How does a protein grip a surface where greasy side chains lie among charged and polar ones? Covering nonpolar surface is usually favorable, but a polar group stripped of water needs a new partner. That is the problem facing a nanobody directed at this target, a PH domain-containing protein.

Target sequence: MKRVVAKFFVTAEGAEPVKEWLKSLDKADRHRVGADIATVEFGWPVGMPTCRPIRDGVREVRSSIKDGNVEARTYFGIDDGIMLLLHGEEGKDGQQEAIKLAVKRWKEHLERSKRLRKFEKRTKK

Starting nanobody: QLQLVESGGGLVQAGGSLRLSCTASGSVWNMGWFRQGPGKEREFVAYINWGSGSTYYADSVKGRFTISRDNAKNTLYLQMNSLKSEDTAVYYCAAIGPDVFLGYRVWGKGTRVTVSS

Backbone model:
């Protein structure tokens, strides 16, 4: 089995931003990013240089795209065997804002999970 | 479109060695070996990222099995040494194909490996 399974973060509106970002890439670049995500899925836990810790439980996996001229970054968190894909970007200005967004989505996920576990516990009774 | 064809399976005595091959018909970005033993679910064996060359192994095969590739032949290998009866399974090659999102895998038909005592 994979050590963790990648899933797309879903916004409150039902959108899947990382999935849409992957669709926007050329086919070869999409597959390189996908292969690097799969490397985390099968190899977890992995460290540098494959997987870089960021903050607040958020990590990144990097991919070389556009024939090695651009670095893509996929931000994710790990929760109970799930590798939750939070945000994806092509390496440029704005990494600080990308990290903020990924951390925000991660905290939203953790709050959702906490509420769901409380609900499930209550309905068992 | 992408097809994977495994070969090299067979009967081998415990302690012996066997090499599996998997030839891909098109571009690949990662590949792996999986196996399914009698009455068991399919389990991960070994993985390689085609671009970076990074490899990972299941704990049960680490130190005994080696995954490798030949880019010129578009072929993946699994060298299996010090084989045990627990390694008896159908071995599958898998890849992320050209039209892949996260949940998609291209699978070979499998090659049977039997380890006898």
């Amino acid at each position: 089995m994979k050590r963790v399974v990648a899933k797309f973060f879903v916004t409150a509106e039902g959108a899947e931003p990382v999935k849409e970002w992957l669709k926007s890439l050329d086919k070869a670049d999409r597959h390189r990013v996908g292969a690097d995500i799969a490397t985390v899925e099968f190899g977890w836990p992995v460290g540098m240089p494959t997987c870089r810790p960021i903050r607040d439980g958020v990590r990144e996996v990097r991919s070389s795209i556009k024939d090695g001229n651009v670095e893509a970054r996929t931000y994710f968190g790990i929760d109970d065997g799930i590798m939750l894909l939070l945000h994806g970007e092509e390496g440029k200005d704005g990494q600080q804002e990308a990290i903020k967004l990924a951390v925000k989505r991660w905290k939203e996920h953790l709050e959702r999970s906490k509420r769901l576990r409380k609900f499930e516990k209550r309905t068992k009774k | 479109q992408l097809q994977l064809v495994e070969s090299g399976g067979g009967l081998v005595q415990a302690g012996g060695s066997l090499r599996l091959s998997c030839t891909a018909s098109g571009s690949v970005w990662n590949m792996g070996w999986f196996r399914q033993g009698p009455g068991k679910e399919r389990e991960f064996v070994a993985y390689i990222n085609w671009g970076s060359g990074s490899t990972y192994y299941a704990d049960s095969v680490k130190g005994r099995f080696t995954i490798s590739r030949d880019n010129a032949k578009n072929t993946l290998y699994l060298q299996m040494n010090s084989l045990k009866s627990e390694d008896t399974a159908v071995y599958y090659c898998a890849a992320i194909g050209p039209d892949v999102f996260l949940g998609y895998r291209v699978w070979g038909k499998g090659t049977r490996v039997t380890v006898s005592s």

Numbering runs sequentially along each chain, not by an antibody scheme. All structures and outcomes here are computed predictions, and experiments might disagree. Each round applies substitutions to the best design so far.

## Round 1

What happens if the starting nanobody receives Trp29Tyr/Gly97Ser/Phe101Leu/Leu102Pro? Predicted affinity is lower, so the starting design stays.

Originally, binder Trp29 rests against target Ala28, His31 and Arg32, while binder Leu102 meets target Ala6 and Phe8. The variant cannot be placed reliably, leaving no new contacts to compare. Proline restricts the backbone and may distort the loop, but any of the substitutions could contribute.

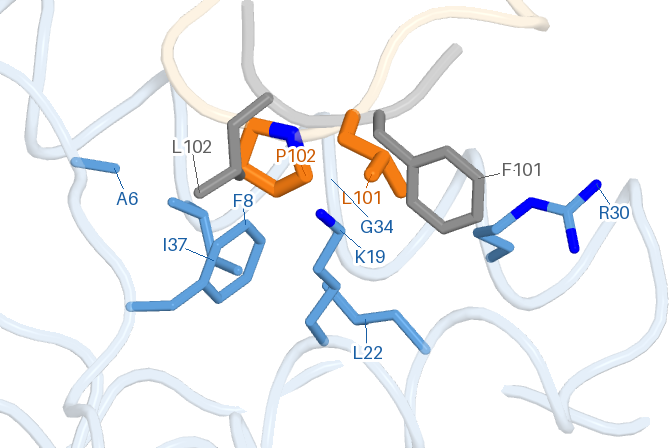
Leu102Pro and Phe101Leu, with old side chains gray and new ones orange, beside target residues in blue, including Ala6, Phe8 and Leu22. The close-ups each come from a single predicted structure, whose polar contacts are dashed; the text follows the consensus of the predictions, so the two can differ.

## Round 2

How does Asn30Gly/Gly51Val/Pro98Ser/Phe101Leu fare? It is far superior by the score and becomes the best design so far.

Binder Val51 reaches target Arg32 and Ala35, where glycine had no lasting contact. Binder Leu101 keeps the phenylalanine's partners and adds target Phe8 and Lys19. The nanobody also shifts, bringing its Trp29 onto target Gly34, Ala35 and Ala38, although binder positions 47 and 98 lose hydrogen bonds involving backbone. Better nonpolar fit plausibly outweighs those losses, with credit belonging to the whole set.

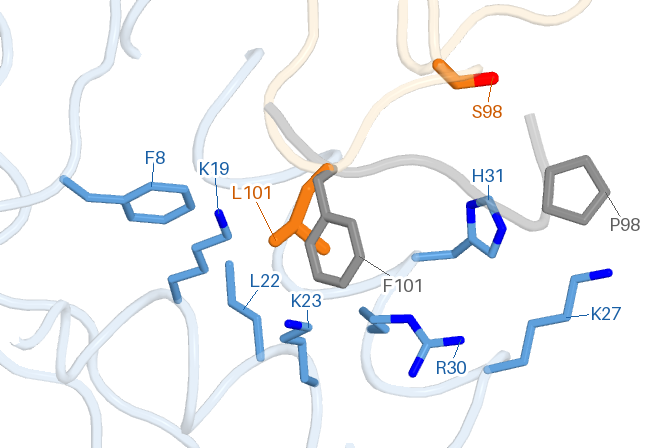
Phe101Leu and Pro98Ser near target Phe8, Lys19, Lys23, Arg30 and His31.

## Round 3

Do the phenylalanines of Trp29Phe/Leu102Phe suit this site? They are predicted to impair binding greatly.

Binder Trp29 hydrogen-bonds to target His31 and lies along the helix as far as Ala38. Its replacement touches only target His31 and Arg32. Binder Phe102 trades target Ala6 and Lys7 for Leu22 and Ile37, and the nanobody moves. Either ring might be unsettling the fit.

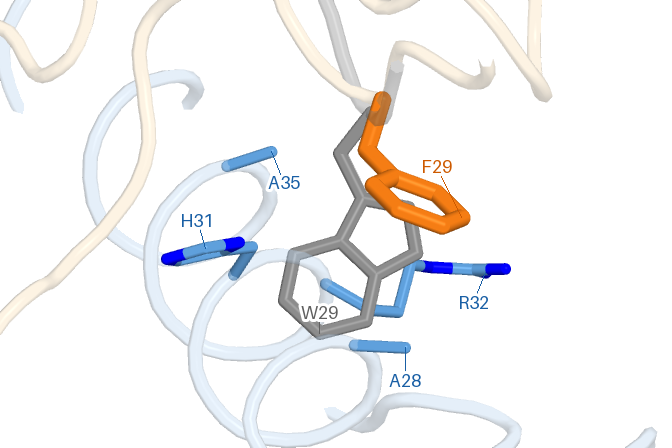
Trp29Phe, with the old binder overlaid on the new pose, near target Ala28, His31, Arg32 and Ala35.

## Round 4

What should we expect from Trp29Tyr/Tyr104Ser? Predicted affinity is higher, and both substitutions are carried forward into the best design so far.

Binder Tyr29 covers target His31, Gly34, Ala35 and Ala38, as tryptophan did, though without the hydrogen bond. Such small helix residues leave room for a flat ring. Binder Ser104 only grazes target Val5 and Glu41, where tyrosine had no stable contact, and binder Ile96 now meets that glutamate. The gain may therefore be partly indirect, and could come from either substitution.

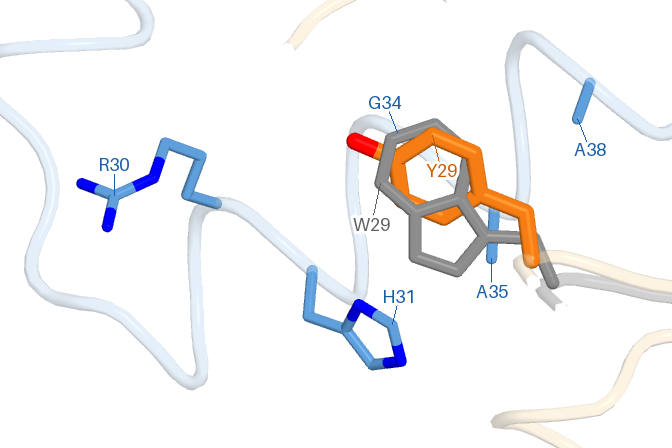
Trp29Tyr beside target His31, Gly34, Ala35 and Ala38.

## Round 5

Where does Asn49Val/Ile96Tyr take us? This variant is expected to be a much weaker binder.

Binder Asn49 hydrogen-bonds to target Asp36 and Thr39, which a valine side chain cannot do. Binder Ile96 nestles against target Ala38, Glu41 and Phe42, where tyrosine may fit poorly. Both explanations are inferences from the old contacts, because the variant has no dependable modelled arrangement.

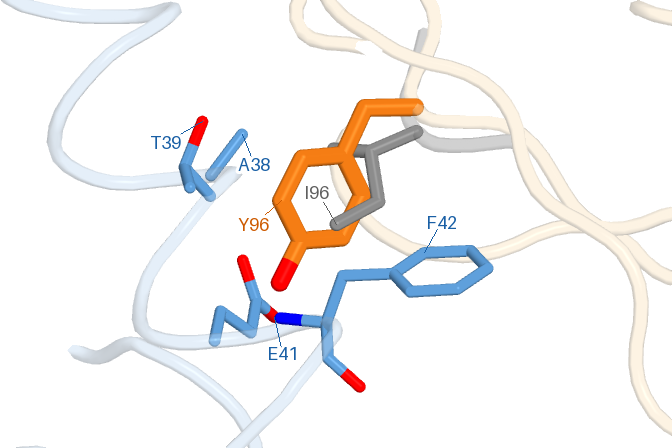
Ile96Tyr, with the variant overlaid on the earlier design's pose, near target Ala38, Glu41 and Phe42.

## Round 6

What comes of making the loop more negative through Ile96His/Ser98Leu/Leu101Glu/Arg105Val? The set is predicted to be very harmful.

Binder Leu101 lies among target Phe8, Lys19, Lys23 and Arg30, yet glutamate finds no stable partner there despite the positive charges. Lysine and arginine have long hydrocarbon stems, and these may be what the leucine uses. Binder Val105 also gives up arginine's hydrogen bonds to the backbone of target Glu41 and Phe42. A new bond from binder His96 to target Glu41 apparently cannot compensate.

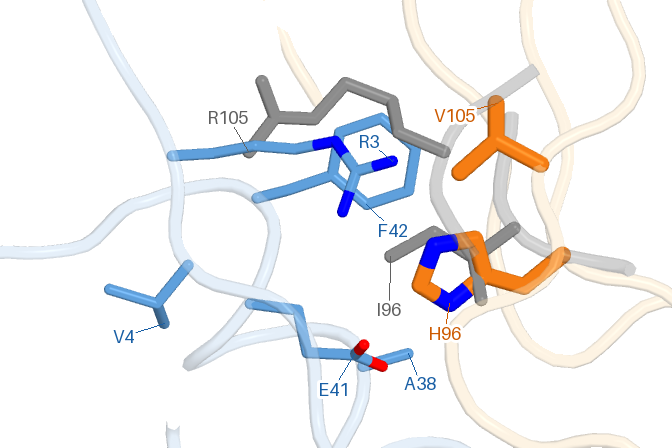
Ile96His and Arg105Val near target Arg3, Ala38, Glu41 and Phe42.

## Round 7

And if positive charge is added, with Ile96Arg/Leu101Met/Leu102Val/Gly103Arg? The result is far inferior by the score.

Binder Arg96 does form a salt bridge with target Glu41. However, binder Leu102 had touched target Ala6, Lys7, Phe8, Ile37 and Leu85, and the shorter valine holds none of them. Binder Met101 lets go of target Phe8 and Arg30. A salt bridge seems poor payment for so much lost packing.

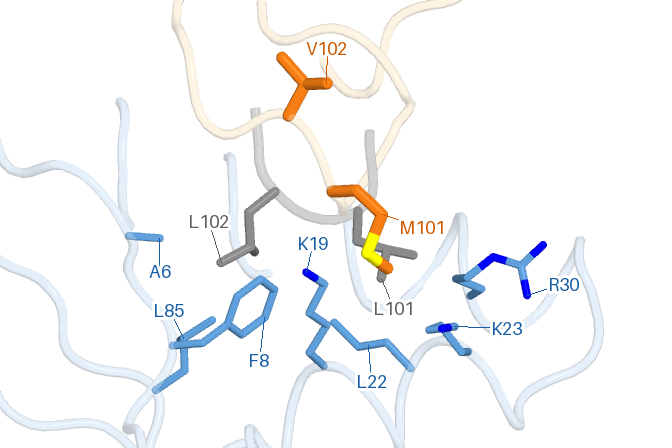
Leu101Met and Leu102Val beside target Ala6, Phe8, Lys19, Lys23 and Leu85.

## Round 8

Which way does Tyr29Ile/Tyr56Asp move the prediction? Predicted affinity is much lower.

Binder Ile29 stays on the helix but falls short of target Ala38. Binder Tyr56 had leaned on target Thr39 and Pro49, whereas the small, charged aspartate makes no persistent contact. Binder Leu101 also loses target Phe8. Removing both rings probably leaves too much surface uncovered, though their shares cannot be separated.

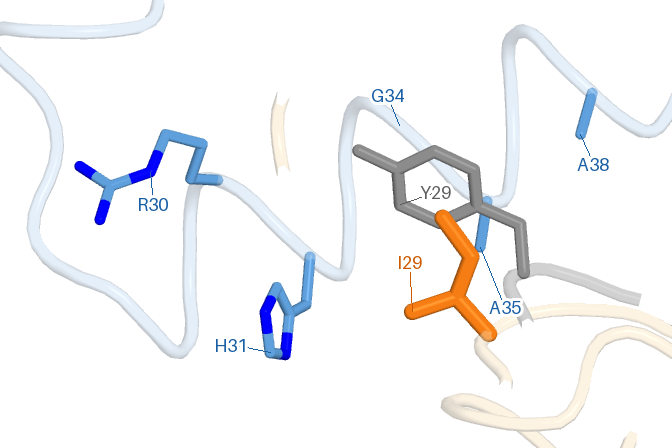
Tyr29Ile alongside target His31, Gly34, Ala35 and Ala38.

## Round 9

What if a tyrosine and a valine trade places, as in Tyr47Val/Val51Tyr? The exchange is predicted to impair binding.

Binder Val47 retains target Phe42 but loses Thr39. Binder Tyr51 gains a hydrogen bond to target His31 while giving up contact with Arg32. Surface hydrogen bonds compete with water, so this one may be worth less than the packing surrendered.

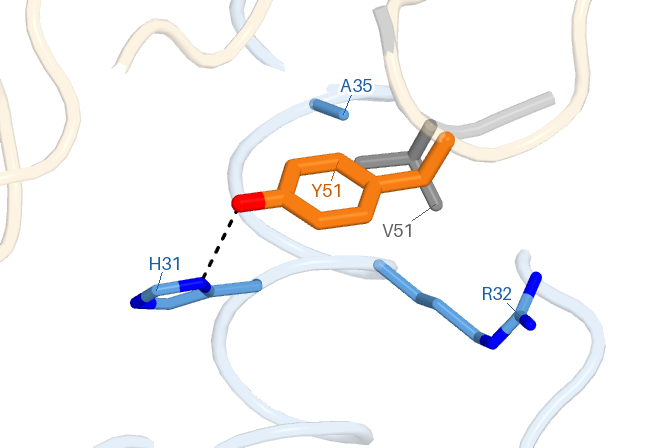
Val51Tyr next to target His31, Arg32 and Ala35.

## Round 10

How does the site respond to Tyr29Phe/Asn49Asp/Leu101Ile/Gly103Ala? A far weaker binder is expected.

Each substitution looks modest, yet together they yield no trustworthy model of the complex. One suspect is binder Asp49, which would put a negative charge beside target Asp36, where the neutral asparagine formed a hydrogen bond. Altered branching at binder position 101 could also matter, but neither idea is tested alone.

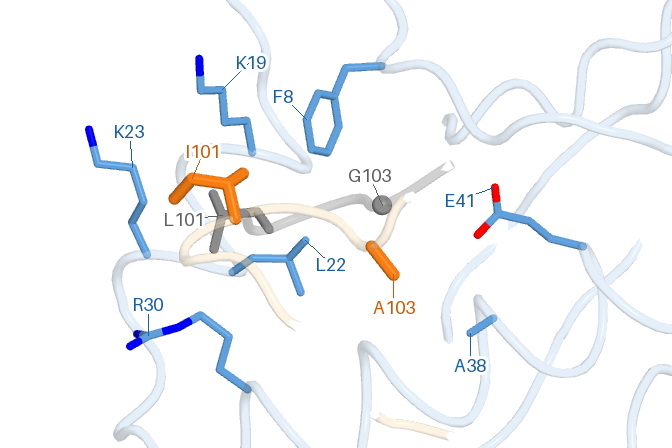
Leu101Ile and Gly103Ala near target Phe8, Lys19, Arg30 and Glu41.

## Round 11

Does Tyr29Leu/Gly32Phe help or hurt? It is predicted to be strongly harmful.

Binder Phe32 presses against target Phe42, which glycine hardly reached. But the nanobody repositions: its Leu29 touches only target His31 and Arg32, and its Val51 loses target His31, Arg32 and Ala35. The added ring may act as a wedge, making a local contact at the expense of others.

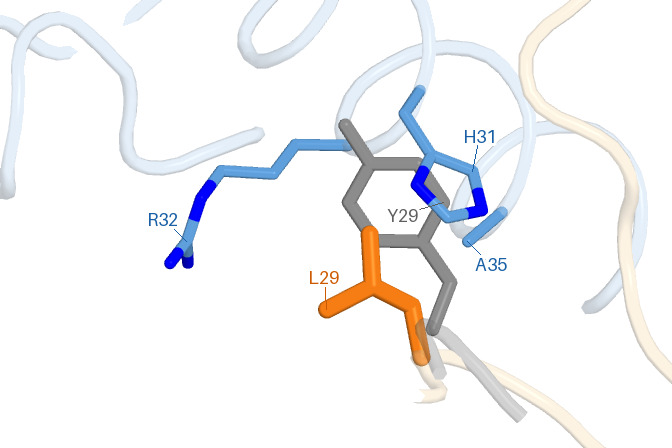
Tyr29Leu, with the old binder superimposed on the new pose, beside target His31, Arg32 and Ala35.

## Round 12

What about the aliphatic pair Tyr29Leu/Leu102Ile? This design is inferior by the score.

Binder Ile102 keeps the same target partners as leucine, so the contacts show no fault there. Binder Leu29 misses target Ala38, while binder Phe44 and Ile96 part from target Phe42 and Glu41, respectively. Thinner coverage of the helix is a reasonable explanation.

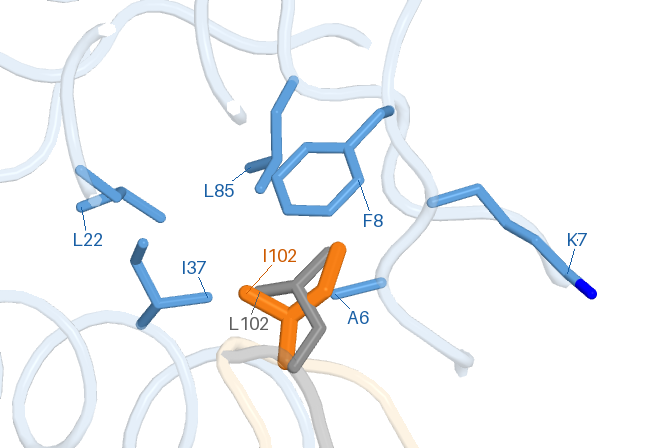
Leu102Ile among target Ala6, Lys7, Phe8, Ile37 and Leu85.

## Round 13

How would Tyr56Ala/Ser98Asp compare with the best design so far? Its predicted affinity is lower.

Binder Asp98 hydrogen-bonds to target His31, which serine merely brushed. Meanwhile, binder Ala56 touches target Gly47 instead of Thr39 and Pro49. As in round 9, a new bond to this histidine seems insufficient to offset the removal of a tyrosine from the interface.

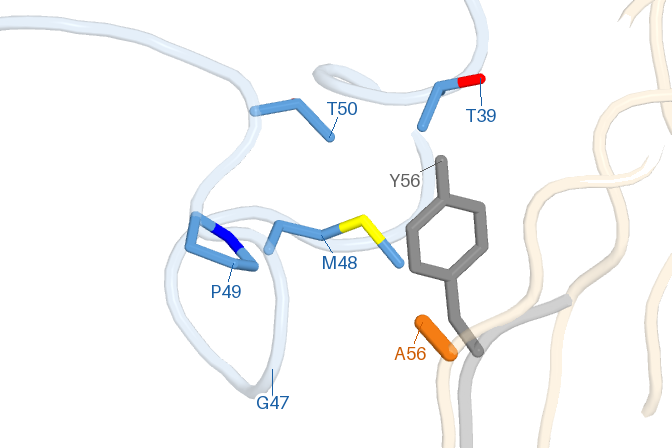
Tyr56Ala near target Thr39, Gly47 and Pro49.

## Round 14

What follows from Val28Ile/Gly32Ser/Asn49Ser/Leu101Tyr? Together they are predicted to impair binding severely.

No convincing bound arrangement emerges, so we can reason only from the earlier structure. Binder Ser49 may be too short to bridge target Asp36 and Thr39 as asparagine does. Binder Tyr101 may sit awkwardly in leucine's place between target Phe8 and the basic side chains nearby.

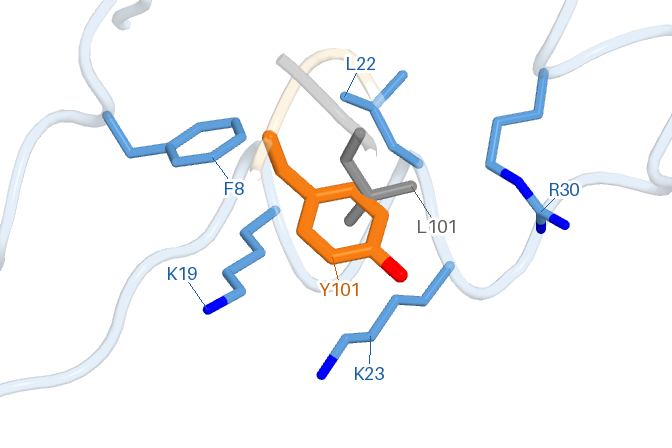
Leu101Tyr amid target Phe8, Lys19, Lys23 and Arg30.

## Round 15

With Tyr29Leu/Ser98Ala/Leu101Phe/Leu102Phe, one loop loses a ring and another gains two; what is the balance? By the score, the variant is far inferior.

Both new phenylalanines reach target Leu22, and binder Arg105 gains a salt bridge with target Glu41. Against that, binder positions 29, 101 and 102 lose target Ala38, Arg30 and Lys7, respectively, and binder Phe44 and Ile96 each lose contact too. Shape may matter more than greasy bulk, though these mixed changes do not clearly explain so large a drop.

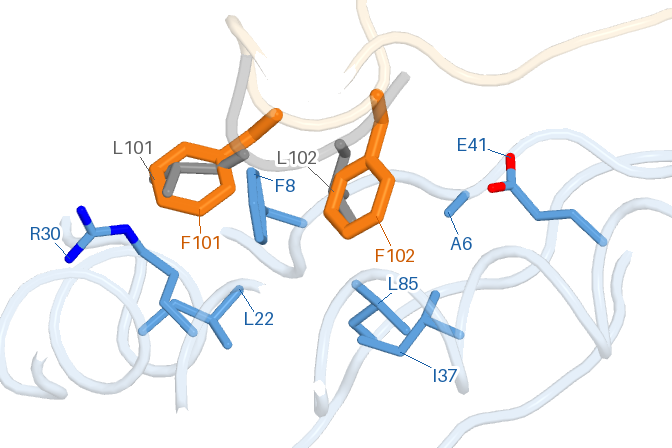
Leu102Phe and Leu101Phe beside target Phe8, Leu22, Ile37 and Leu85.

## Round 16

What does Gly32Trp/Tyr47Ile do to the interface? Predicted affinity ends up far lower.

Binder Gly32 lies just within reach of target Phe42, and binder Tyr47 covers that ring along with target Thr39. Tryptophan might crowd this spot while isoleucine removes an aromatic wall. This remains conjecture, since the variant's position on the target is uncertain.

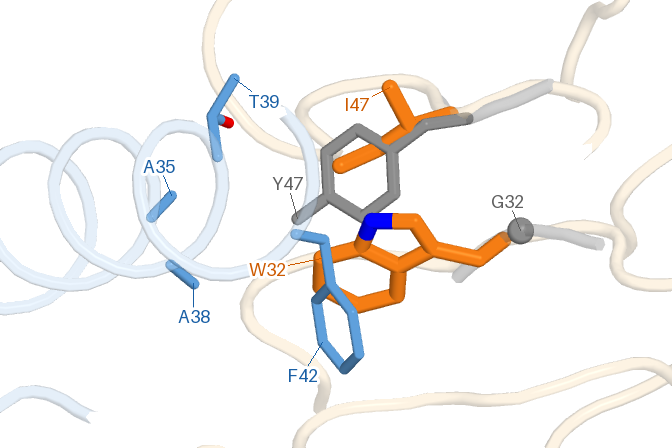
Tyr47Ile and Gly32Trp near target Ala35, Ala38, Thr39 and Phe42.

## Round 17

How do Tyr29Leu/Ser98Ala behave as a pair? They are predicted to be harmful.

Binder Ala98, like serine, only skims target His31. Binder Leu29 again misses target Ala38, and binder Ile96 and Leu101 lose target Glu41 and Phe8, respectively. The setback is smaller than in round 15, which suggests that the two phenylalanines there carry a joint cost of their own.

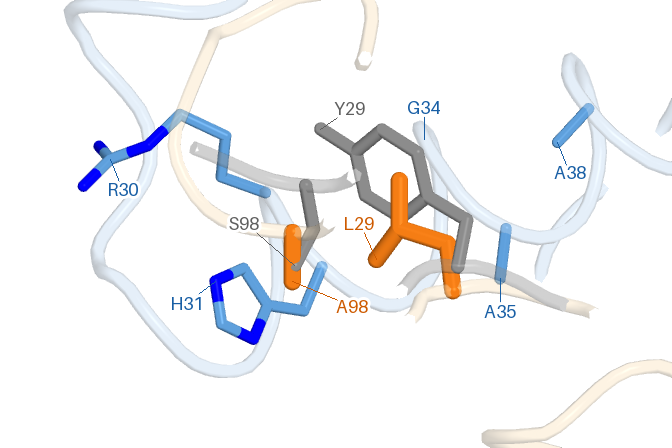
Tyr29Leu and Ser98Ala alongside target His31, Gly34, Ala35 and Ala38.

## Round 18

What is your guess for Tyr47Phe/Tyr56Val/Leu101Val/Leu102Asp? This nanobody is expected to be a much weaker binder.

Binder Phe47 preserves tyrosine's contacts and adds target Ala38, but binder Val56 exchanges target Thr39 and Pro49 for Gly43. Binder Val101 retains only target Lys19, and binder Asp102 disengages. Burying a carboxylate near target Phe8, Ile37 and Leu85 would be costly, which probably contributes.

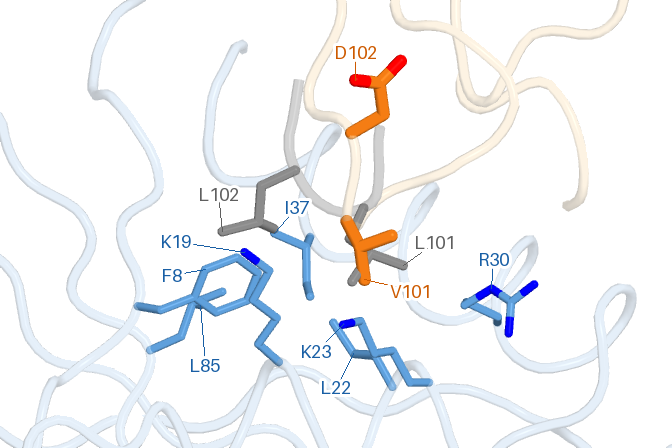
Leu101Val and Leu102Asp near target Phe8, Lys19, Ile37 and Leu85.

## What this target wants

The best design overall comes from round 4 and is far superior to the start by the score. It carries Trp29Tyr/Asn30Gly/Gly51Val/Pro98Ser/Phe101Leu/Tyr104Ser, and its interface is predicted with confidence.

Final sequence: QLQLVESGGGLVQAGGSLRLSCTASGSVYGMGWFRQGPGKEREFVAYINWVSGSTYYADSVKGRFTISRDNAKNTLYLQMNSLKSEDTAVYYCAAIGSDVLLGSRVWGKGTRVTVSS

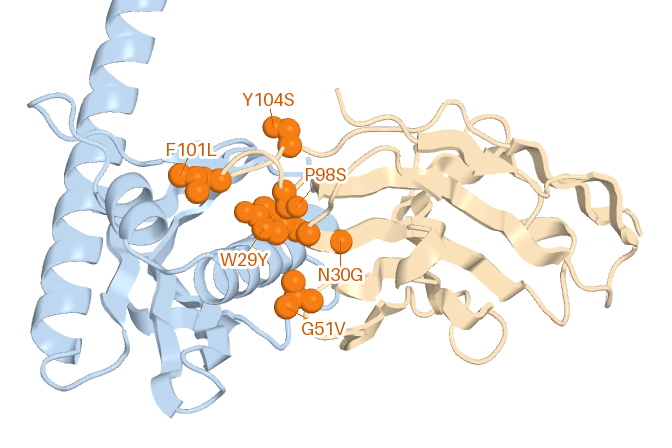
The whole final complex, with the target pale blue, the binder pale orange and side chains that differ from the start as orange spheres.

So what do the predictions favor? Because substitutions always come in groups here, preferences at single positions are inferences. Along the target helix from His31 to Ala38, the favored binder has tyrosine at 29 lying over the small residues, with a compact valine at 51 nearby. Around target Phe8 it has leucines at 101 and 102, the first against lysine and arginine side chains and the second reaching target Ile37 and Leu85.

Target Phe42 is surrounded by binder Phe34, Phe44, Tyr47, Ala94 and Ile96, with binder Gly32 leaving room, while binder Tyr56 covers target Thr39 and Pro49. The favored polar links run from binder Asn49 to target Asp36 and Thr39, and from binder Arg105 to the backbone of target Glu41 and Phe42.

The predictions discourage aliphatic residues at binder position 29, replacing its Gly32 or Asn49, shrinking its Tyr56, and putting charged, shorter or aromatic side chains at 101 and 102. Above all, they favor keeping well-fitted nonpolar contact over trading it for an extra hydrogen bond or salt bridge.